# Fitting an antibody to a plasmid stabilization protein

A tyrosine on one helix of the target offers a binder two things at once: an aromatic ring to pack against and a hydroxyl to hydrogen-bond with. It belongs to a largely helical site, part hydrophobic and part charged, on a plasmid stabilization protein from an Acidobacteriota bacterium.

Target sequence: MTRIAVRFHPEAEAEYLEALRWYRERSPMTAVRFEAEFSRSVEKIQQAPERWPRYLGDSRRFLLHQFPFEIVYQSSASLVLVLAVAHGHRRPGYWRGRV

The starting antibody Fv: VH: QVQLQQSDAELVKPGASVKISCKASGYTFTRPWIHWVKQKPEQGLEWIGYIIIENGDTKYNEKFKGKATLTADKSSSTAYMQLNSLTSEDSAVYFCKMGFLDYWGQGTTLTVSS VL: DIVMTQSQKFMSTSLGNRVSVTCKASQNIEAVLAWFQQKPGQSPKTLIYSALFLASGVPDRFTGSGSGTDFTLTINNVQSEDLAEYFCQQSYSDPLTFGGGTKLEIK

Predicted structure:
Amino acid sequence: MTRIAVRFHPEAEAEYLEALRWYRERSPMTAVRFEAEFSRSVEKIQQAPERWPRYLGDSRRFLLHQFPFEIVYQSSASLVLVLAVAHGHRRPGYWRGRV
Amino acid sequence: QVQLQQSDAELVKPGASVKISCKASGYTFTRPWIHWVKQKPEQGLEWIGYIIIENGDTKYNEKFKGKATLTADKSSSTAYMQLNSLTSEDSAVYFCKMGFLDYWGQGTTLTVSS
Amino acid sequence: DIVMTQSQKFMSTSLGNRVSVTCKASQNIEAVLAWFQQKPGQSPKTLIYSALFLASGVPDRFTGSGSGTDFTLTINNVQSEDLAEYFCQQSYSDPLTFGGGTKLEIK
Repeated sequence: MTRIAVRFHPEAEAEYLEALRWYRERSPMTAVRFEAEFSRSVEKIQQAPERWPRYLGDSRRFLLHQFPFEIVYQSSASLVLVLAVAHGHRRPGYWRGRV
Repeated sequence: QVQLQQSDAELVKPGASVKISCKASGYTFTRPWIHWVKQKPEQGLEWIGYIIIENGDTKYNEKFKGKATLTADKSSSTAYMQLNSLTSEDSAVYFCKMGFLDYWGQGTTLTVSS
Repeated sequence: DIVMTQSQKFMSTSLGNRVSVTCKASQNIEAVLAWFQQKPGQSPKTLIYSALFLASGVPDRFTGSGSGTDFTLTINNVQSEDLAEYFCQQSYSDPLTFGGGTKLEIK
């Protein structure tokens, strides 16, 4: 029952942690809800990496429901690599150099 | 890169006060949160509270109200924790930590000895 | 206050084995939990954040699992450098609270 491993590109990890910090500074409760939805979203990706919409190049994206963020990732048989944790106002594909 | 440099170990007598510093550098965000944590070998880790260096806003664990006073100097990016009315129960290693990030100070050992 | 319980205070294992450190929260904290490693004489270091996510620079033999109230840190293929104390910490609700710690000894 082992899920596919998840790793973050270092810049994607930084984006996630920056978003958490940003919410925490403004509303600790909102930060908790963001972290919880993000974690559930990653679990959904792990369970079915090919279920979510294709995006630029070989990537796919998962849009969060309650927050203006998307998870951009690539997957293989053994790994989900999170390429970006992107706020909705970021330029599409700004993460392409991370592949 | 973010660094947190704490002041040196202290040896003090019961009843005294001590002020421990935590100098933050290398951060780019505008409102760094500095948390303080107490560690005793047999009692584990306890959260004392935080201070926001930018504006001096604080929050305390109720257990440490009256024992700890958190202050900051924005111009030097330094957070301070003063511990009052020291007893042997205050002997511990005290860490400062940058909010959610994995940046811990090196720890300051406080020994309260009669 | 949310009580974080690590029921095993000491664990002993051999190189190459698999070990699991458990942590139980007194109420639902969703996935708002971190695991820390602290080697003797050092500051704590984050291993896992958000219950599941491996921090940068941490070997992939460490994994986190669980949500709600029951959480597990698993170390596969234990190495000598894994001699440390392991703490869970919740940040779901103030005050932030830590588990009592689990000391891992390697024979």

Every complex here is a computer model, and every outcome is a prediction rather than a measurement. Numbering is sequential along each chain, and antibody residues are marked heavy or light.

That tyrosine, target Y16, meets light Y49, S50 and F53 at the start, while the heavy chain lies along target residues L17 to E25. Each trial mutates the baseline, the best design so far, and is compared with it. Only improvements are carried forward.

## 1. Light F53D/L54V

Light F53D/L54V is a far poorer predicted binder. In the baseline's CDR-L2, light F53 nestles among target F8, Y16, F38, S39 and V42, and light L54 rests against target R7. The variant cannot be placed reliably. A charged aspartate in that mostly hydrophobic pocket is a likely cause, though the shorter valine may contribute.

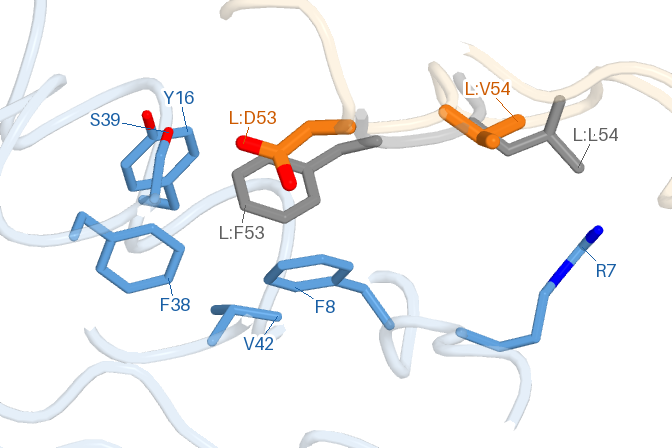
Light F53D/L54V laid onto the baseline pose near target R7, F8, Y16 and F38, with old side chains gray, new ones orange and target residues blue. Throughout, dashed lines are the polar contacts of just the one model drawn; the discussion ignores those that don't recur across predictions.

## 2. Light A31G/L52M/F53Y

With light A31G/L52M/F53Y, the modelled interface deteriorates. Beforehand, light A31 in CDR-L1 grazes target E35 and S39, and light L52 lies against target E43. The new pose is uncertain. Tyrosine keeps the ring at light 53 but adds a hydroxyl that the pocket may not accommodate, and the more flexible glycine and methionine could share the blame.

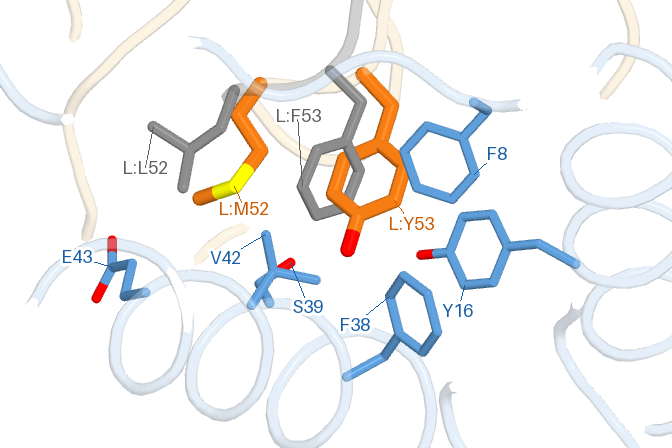
Light F53Y and L52M overlaid on the baseline pose, beside target F8, Y16, F38, V42 and E43.

## 3. Light S56D/S91D

The modelled interface deteriorates sharply with light S56D/S91D. Light S56 in CDR-L2 normally hydrogen-bonds to target E13, while light S91 in CDR-L3 brushes target R24 and V32. No dependable pose emerges, so repulsion between the new aspartates and the site's glutamates is only a possible explanation.

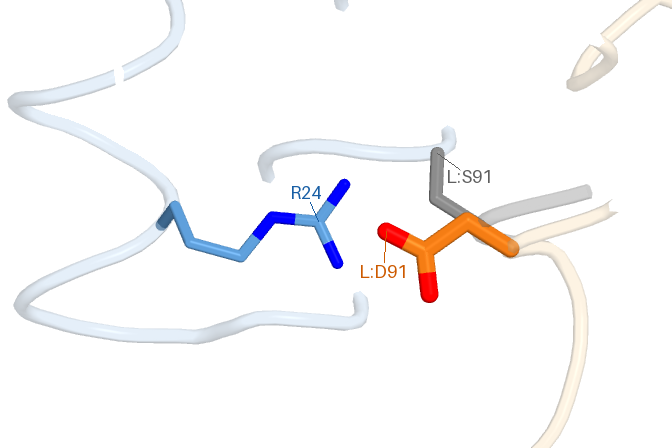
Light S91D placed on the baseline pose next to target R24.

## 4. Light S56V

Light S56V leaves predicted binding about the same, and the baseline stands. Valine gives up serine's side-chain hydrogen bond to target E13, but keeps the backbone one and packs against that glutamate. The hydroxyl appears replaceable.

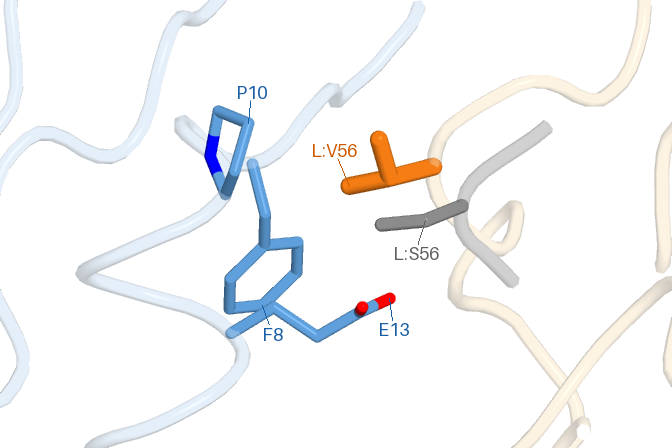
Light S56V with target F8, P10 and E13.

## 5. Light E30D/Y92F

Light E30D/Y92F yields a much poorer predicted binder. In the baseline, light E30 in CDR-L1 touches target A36 and forms a salt bridge with target R40, and light Y92 in CDR-L3 leans on target V32. One mutation shortens an acid and the other removes a hydroxyl. Without a trustworthy pose, the contacts cannot explain why such modest changes cost so much.

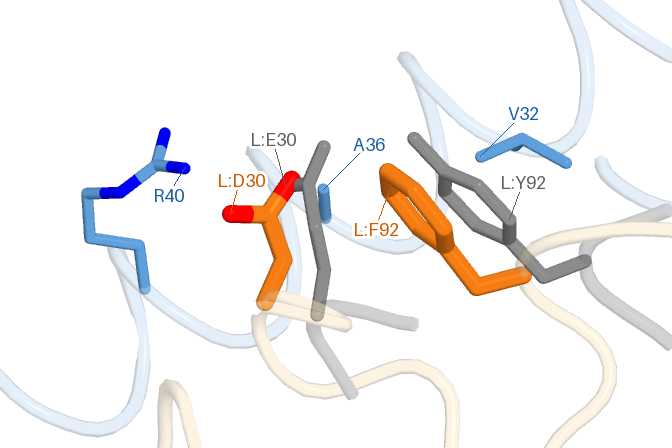
Light E30D/Y92F with target V32, A36 and R40.

## 6. Light S50Y/F53L

Under light S50Y/F53L, the modelled interface deteriorates badly. Light S50 in CDR-L2 ordinarily hydrogen-bonds to target Y16 and E35, and the variant finds no convincing pose. Tyrosine may be too bulky for serine's place, while leucine, though hydrophobic, may fill the neighbouring pocket less well than a flat ring.

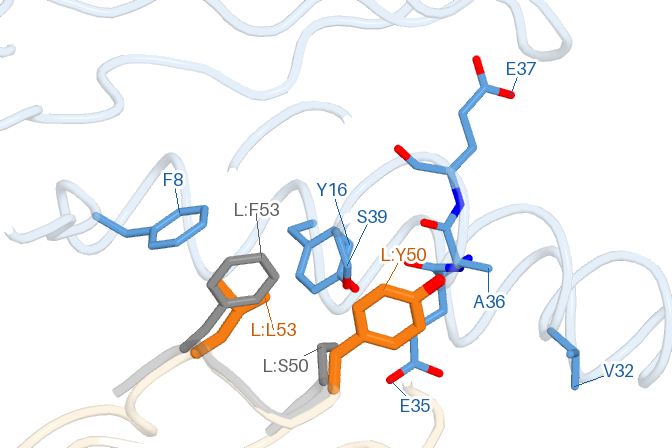
Light S50Y/F53L superimposed on the baseline pose, among target F8, Y16, E35 and S39.

## 7. Heavy R31H/F100I

Heavy R31H/F100I makes a far poorer predicted binder. Heavy R31 in CDR-H1 had reached target E25, and heavy F100 in CDR-H3 had covered target L20, R21 and R24. The new contacts are uncertain. Losing either arginine's reach and charge or phenylalanine's broad face could loosen the hold on this helix.

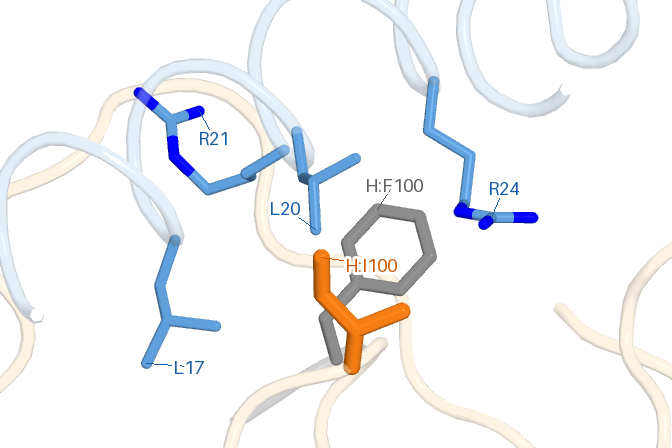
Heavy F100I with target L17, L20, R21 and R24.

## 8. Light V32A

With light V32A, the modelled interface improves, giving a new baseline. Valine at this CDR-L1 position presses on target E35, whereas alanine hardly reaches it. Elsewhere, heavy W33 gains a hydrogen bond to target E25, and light E30 loses its salt bridge to target R40. Less hydrophobic bulk beside a charged group may let the antibody settle more comfortably.

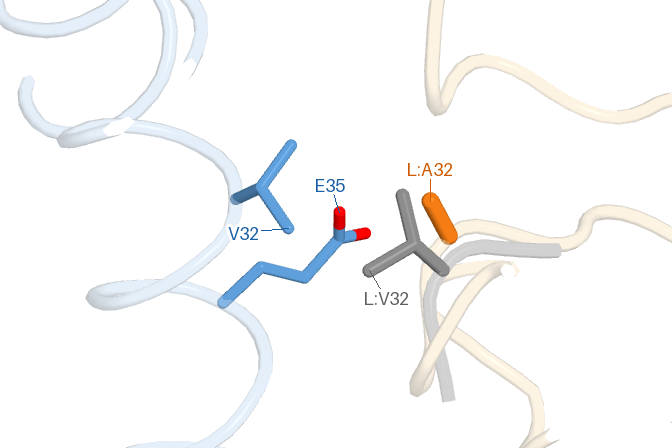
Light V32A with target V32 and E35.

## 9. Light F53N/S91Y

Light F53N/S91Y is a much poorer predicted binder. In the baseline, light F53 still fills its pocket, and light S91 now makes a backbone hydrogen bond with target R24. The variant has no reliable placement. Small, polar asparagine probably suits the pocket poorly, and tyrosine may crowd CDR-L3.

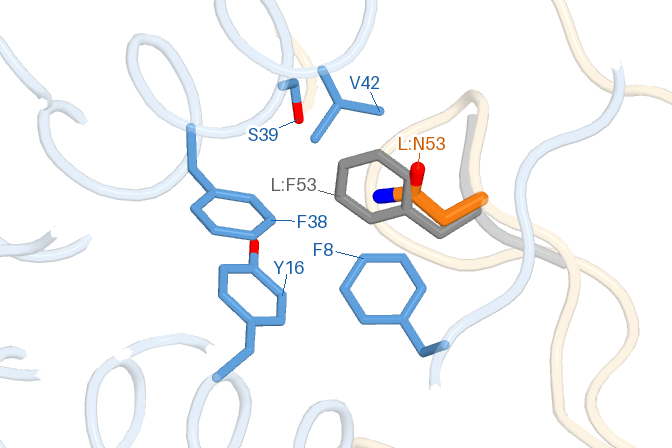
Light F53N laid onto the baseline pose, with target F8, Y16, F38, S39 and V42.

## 10. Heavy L101N and light Y49N

Combining heavy L101N with light Y49N makes the modelled interface deteriorate steeply. Light Y49, a framework residue, had hydrogen-bonded to target E13 and packed along target E13, Y16 and L17. Heavy L101 in CDR-H3 had only skimmed target L17. The resulting pose is doubtful, but two asparagines would plausibly strip hydrophobic cover from that leucine.

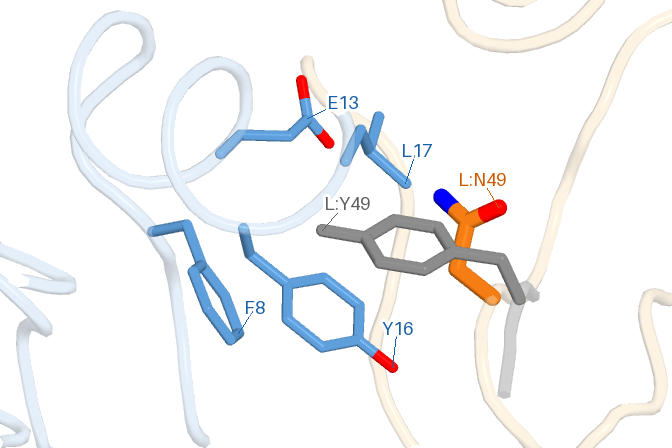
Light Y49N overlaid on the baseline pose near target F8, E13, Y16 and L17.

## 11. Light E30G/A31Y/S56W

Light E30G/A31Y/S56W is a better predicted binder and becomes the baseline. Where alanine made only glancing contact, light Y31 lies across target A36, S39 and R40 and hydrogen-bonds to target E43. Light W56 packs against target P10, with a backbone hydrogen bond to target E13.

In exchange, light G30 lets go of target V32 and A36, and light S50 loses a backbone hydrogen bond to target S39. The new aromatic surfaces probably outweigh these losses, though no single mutation can take the credit.

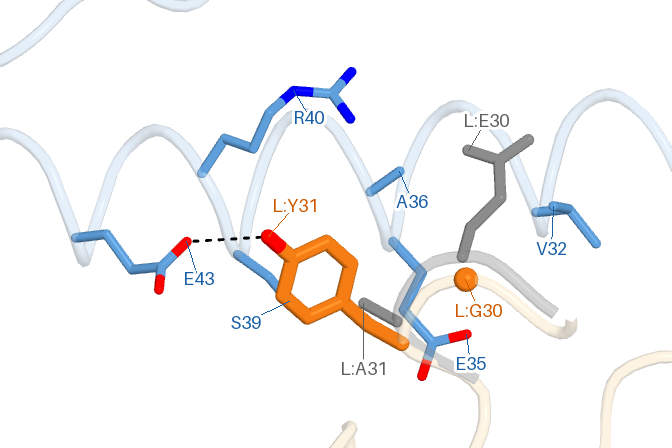
Light A31Y and E30G with target V32, A36, S39, R40 and E43.

## 12. Light Y31K/W56S

The modelled interface deteriorates with light Y31K/W56S. Of the tyrosine's partners, lysine retains only target S39, and light L52 also slips away from target E43. Serine at light 56 hydrogen-bonds to target E13 but gives up target P10. These polar side chains seem unable to make up for the lost ring packing.

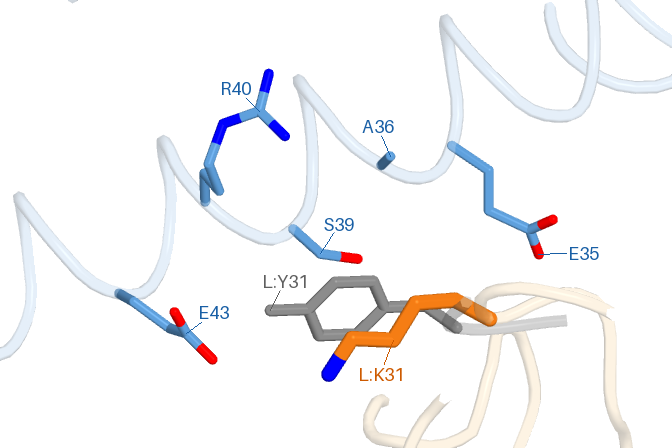
Light Y31K with target A36, S39, R40 and E43.

## 13. Heavy F100Y and light Y31A

Heavy F100Y plus light Y31A gives a poorer predicted binder. Heavy Y100 keeps the contact with target R21 and adds target L17, but light A31 merely grazes target E35 and S39. Losing light Y31's packing and its hydrogen bond to target E43 is the likelier cause, although the mutations are not tested separately.

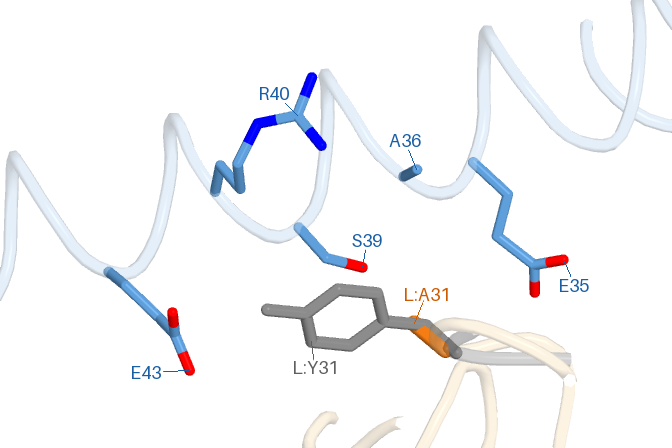
Light Y31A with target E35, A36, S39, R40 and E43.

## 14. Heavy F100D and light F53K

With heavy F100D and light F53K, the modelled interface deteriorates severely. Charges replace two rings, one against target R21 and one in the pocket beside target Y16, and no credible pose remains. Aspartate could in principle pair with the arginine, but burying lysine among hydrophobic residues is probably costly.

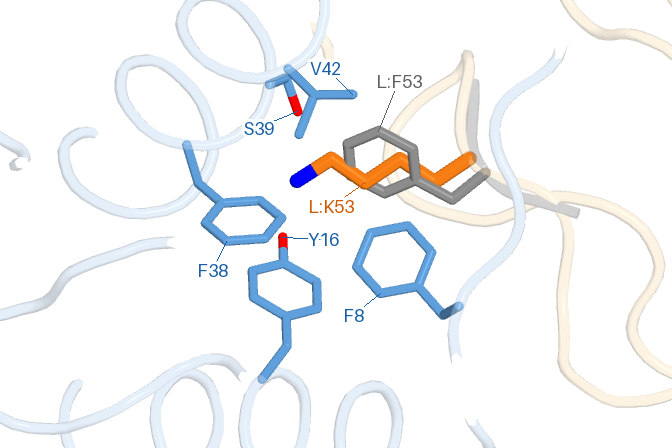
Light F53K superimposed on the baseline pose, with target F8, Y16, F38, S39 and V42.

## 15. Light S91D/Y92F

Light S91D/Y92F produces a far poorer predicted binder. Where serine only brushed target R24, light D91 makes a backbone hydrogen bond to it, but also brings a negative charge close to target E35. Light F92 keeps the packing on target V32. Repulsion would fit trial 3 as well, yet light Y92F also appears in trial 5, so the missing hydroxyl may matter too.

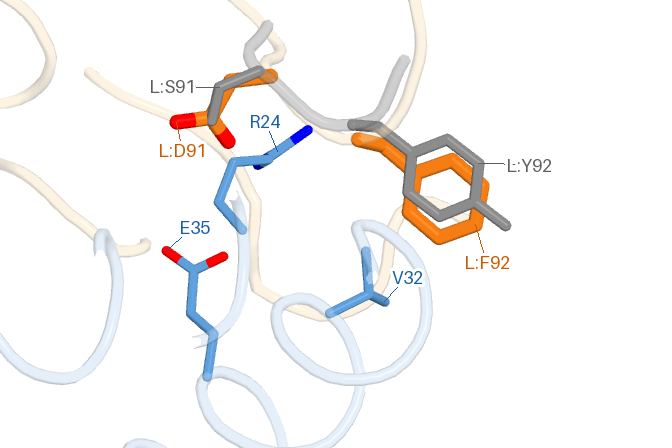
Light S91D/Y92F with target R24, V32 and E35.

## 16. Heavy D57N and light L52S

The modelled interface improves with heavy D57N and light L52S, and both join the baseline. Heavy 57, in CDR-H2, has no lasting target contact before or after. Light S52 gives up leucine's packing on target E43, and heavy W33 loses its hydrogen bond to target E25. The contacts do not explain this gain.

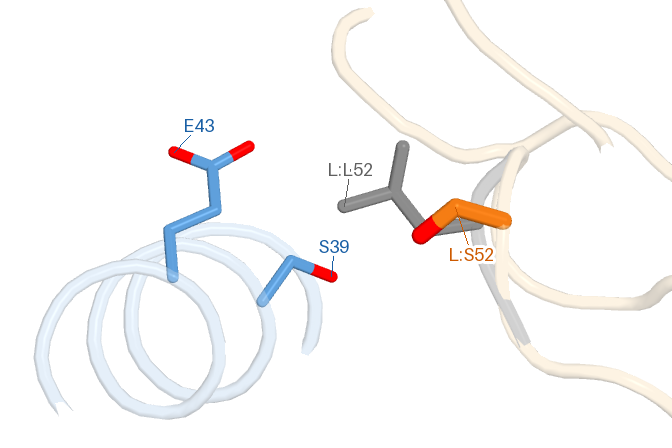
Light L52S with target S39 and E43.

## 17. Heavy N55D and light Y31A

Heavy N55D together with light Y31A is a much poorer predicted binder. Heavy 55 in CDR-H2 makes no consistent contact in either form. Light A31 trades the tyrosine's broad footprint for packing on target E35. Heavy F100 picks up target L17 and light A55 gains a backbone hydrogen bond to target R7, apparently without compensating. Suspicion again falls on losing light Y31, though the added charge may contribute.

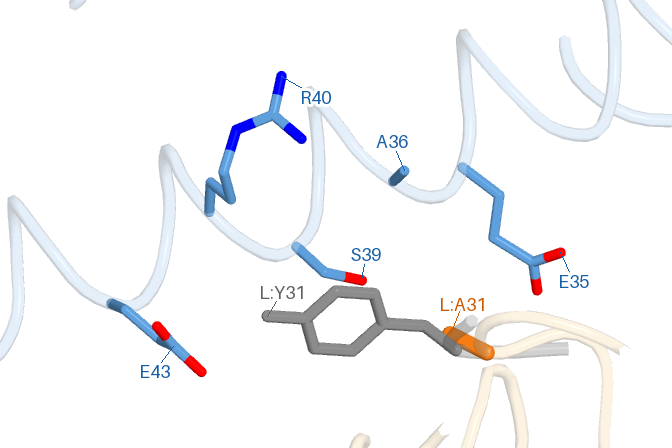
Light Y31A beside target E35, A36, S39, R40 and E43.

## 18. Light A32H/L96Y

With light A32H/L96Y, the modelled interface deteriorates greatly. Alanine had scarcely met target E35, whereas light H32 packs against target V32 and E35, hydrogen-bonding to the valine's backbone and to the glutamate. Light 96 in CDR-L3 only skims target R24 either way, while heavy F29 and R31 gain packing on target R21 and E25, respectively. These added contacts do not explain the decline, though a preference for a small residue at light 32 would agree with trial 8.

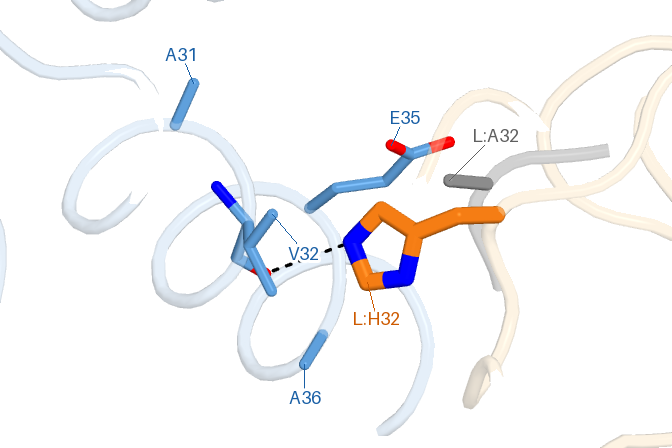
Light A32H with target A31, V32, E35 and A36.

## What this target wants

The best design comes from trial 16 and is a far better predicted binder than the start. It carries heavy D57N and light E30G/A31Y/V32A/L52S/S56W.

Final sequence: VH: QVQLQQSDAELVKPGASVKISCKASGYTFTRPWIHWVKQKPEQGLEWIGYIIIENGNTKYNEKFKGKATLTADKSSSTAYMQLNSLTSEDSAVYFCKMGFLDYWGQGTTLTVSS VL: DIVMTQSQKFMSTSLGNRVSVTCKASQNIGYALAWFQQKPGQSPKTLIYSASFLAWGVPDRFTGSGSGTDFTLTINNVQSEDLAEYFCQQSYSDPLTFGGGTKLEIK

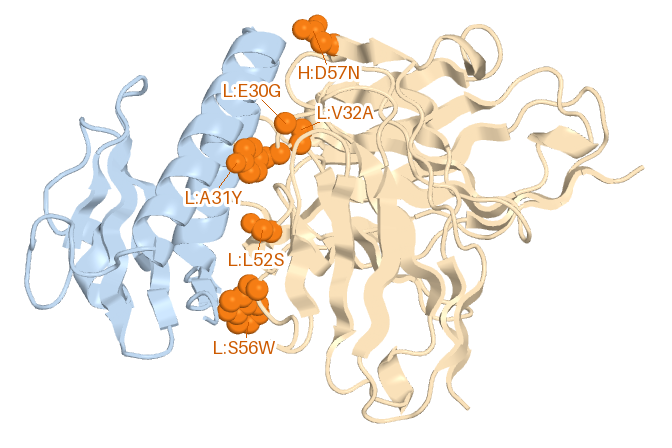
The final complex, with the target pale blue, the binder pale orange and side chains that differ from the start as orange spheres.

The predictions favor an aromatic core around target Y16: light F53 in the hydrophobic pocket and light Y49 along target E13 and L17, with the small light S50 hydrogen-bonding to target Y16 and E35. They also favor tyrosine at light 31, spanning target A36 to E43, and alanine at light 32, the only gain traced to a single mutation. Light 56 is more permissive, accepting serine, valine or a tryptophan that reaches target P10.

Around that core, the best model keeps heavy W33 and F100 against the stretch from target R21 to E25, and light Y92 on target V32. Salt bridges join heavy R31 to target E25, light D60 to target R7 and light D94 to target R24.

The predictions disfavor replacing light F53, especially with a polar or charged residue, removing the rings at light 31, light 49 or heavy 100, and adding bulk at light 32, 50 or 91. Aspartate at light 91 and phenylalanine at light 92 also look risky. Each of these warnings rests on combined mutations, so the patterns that recur across trials deserve the most weight.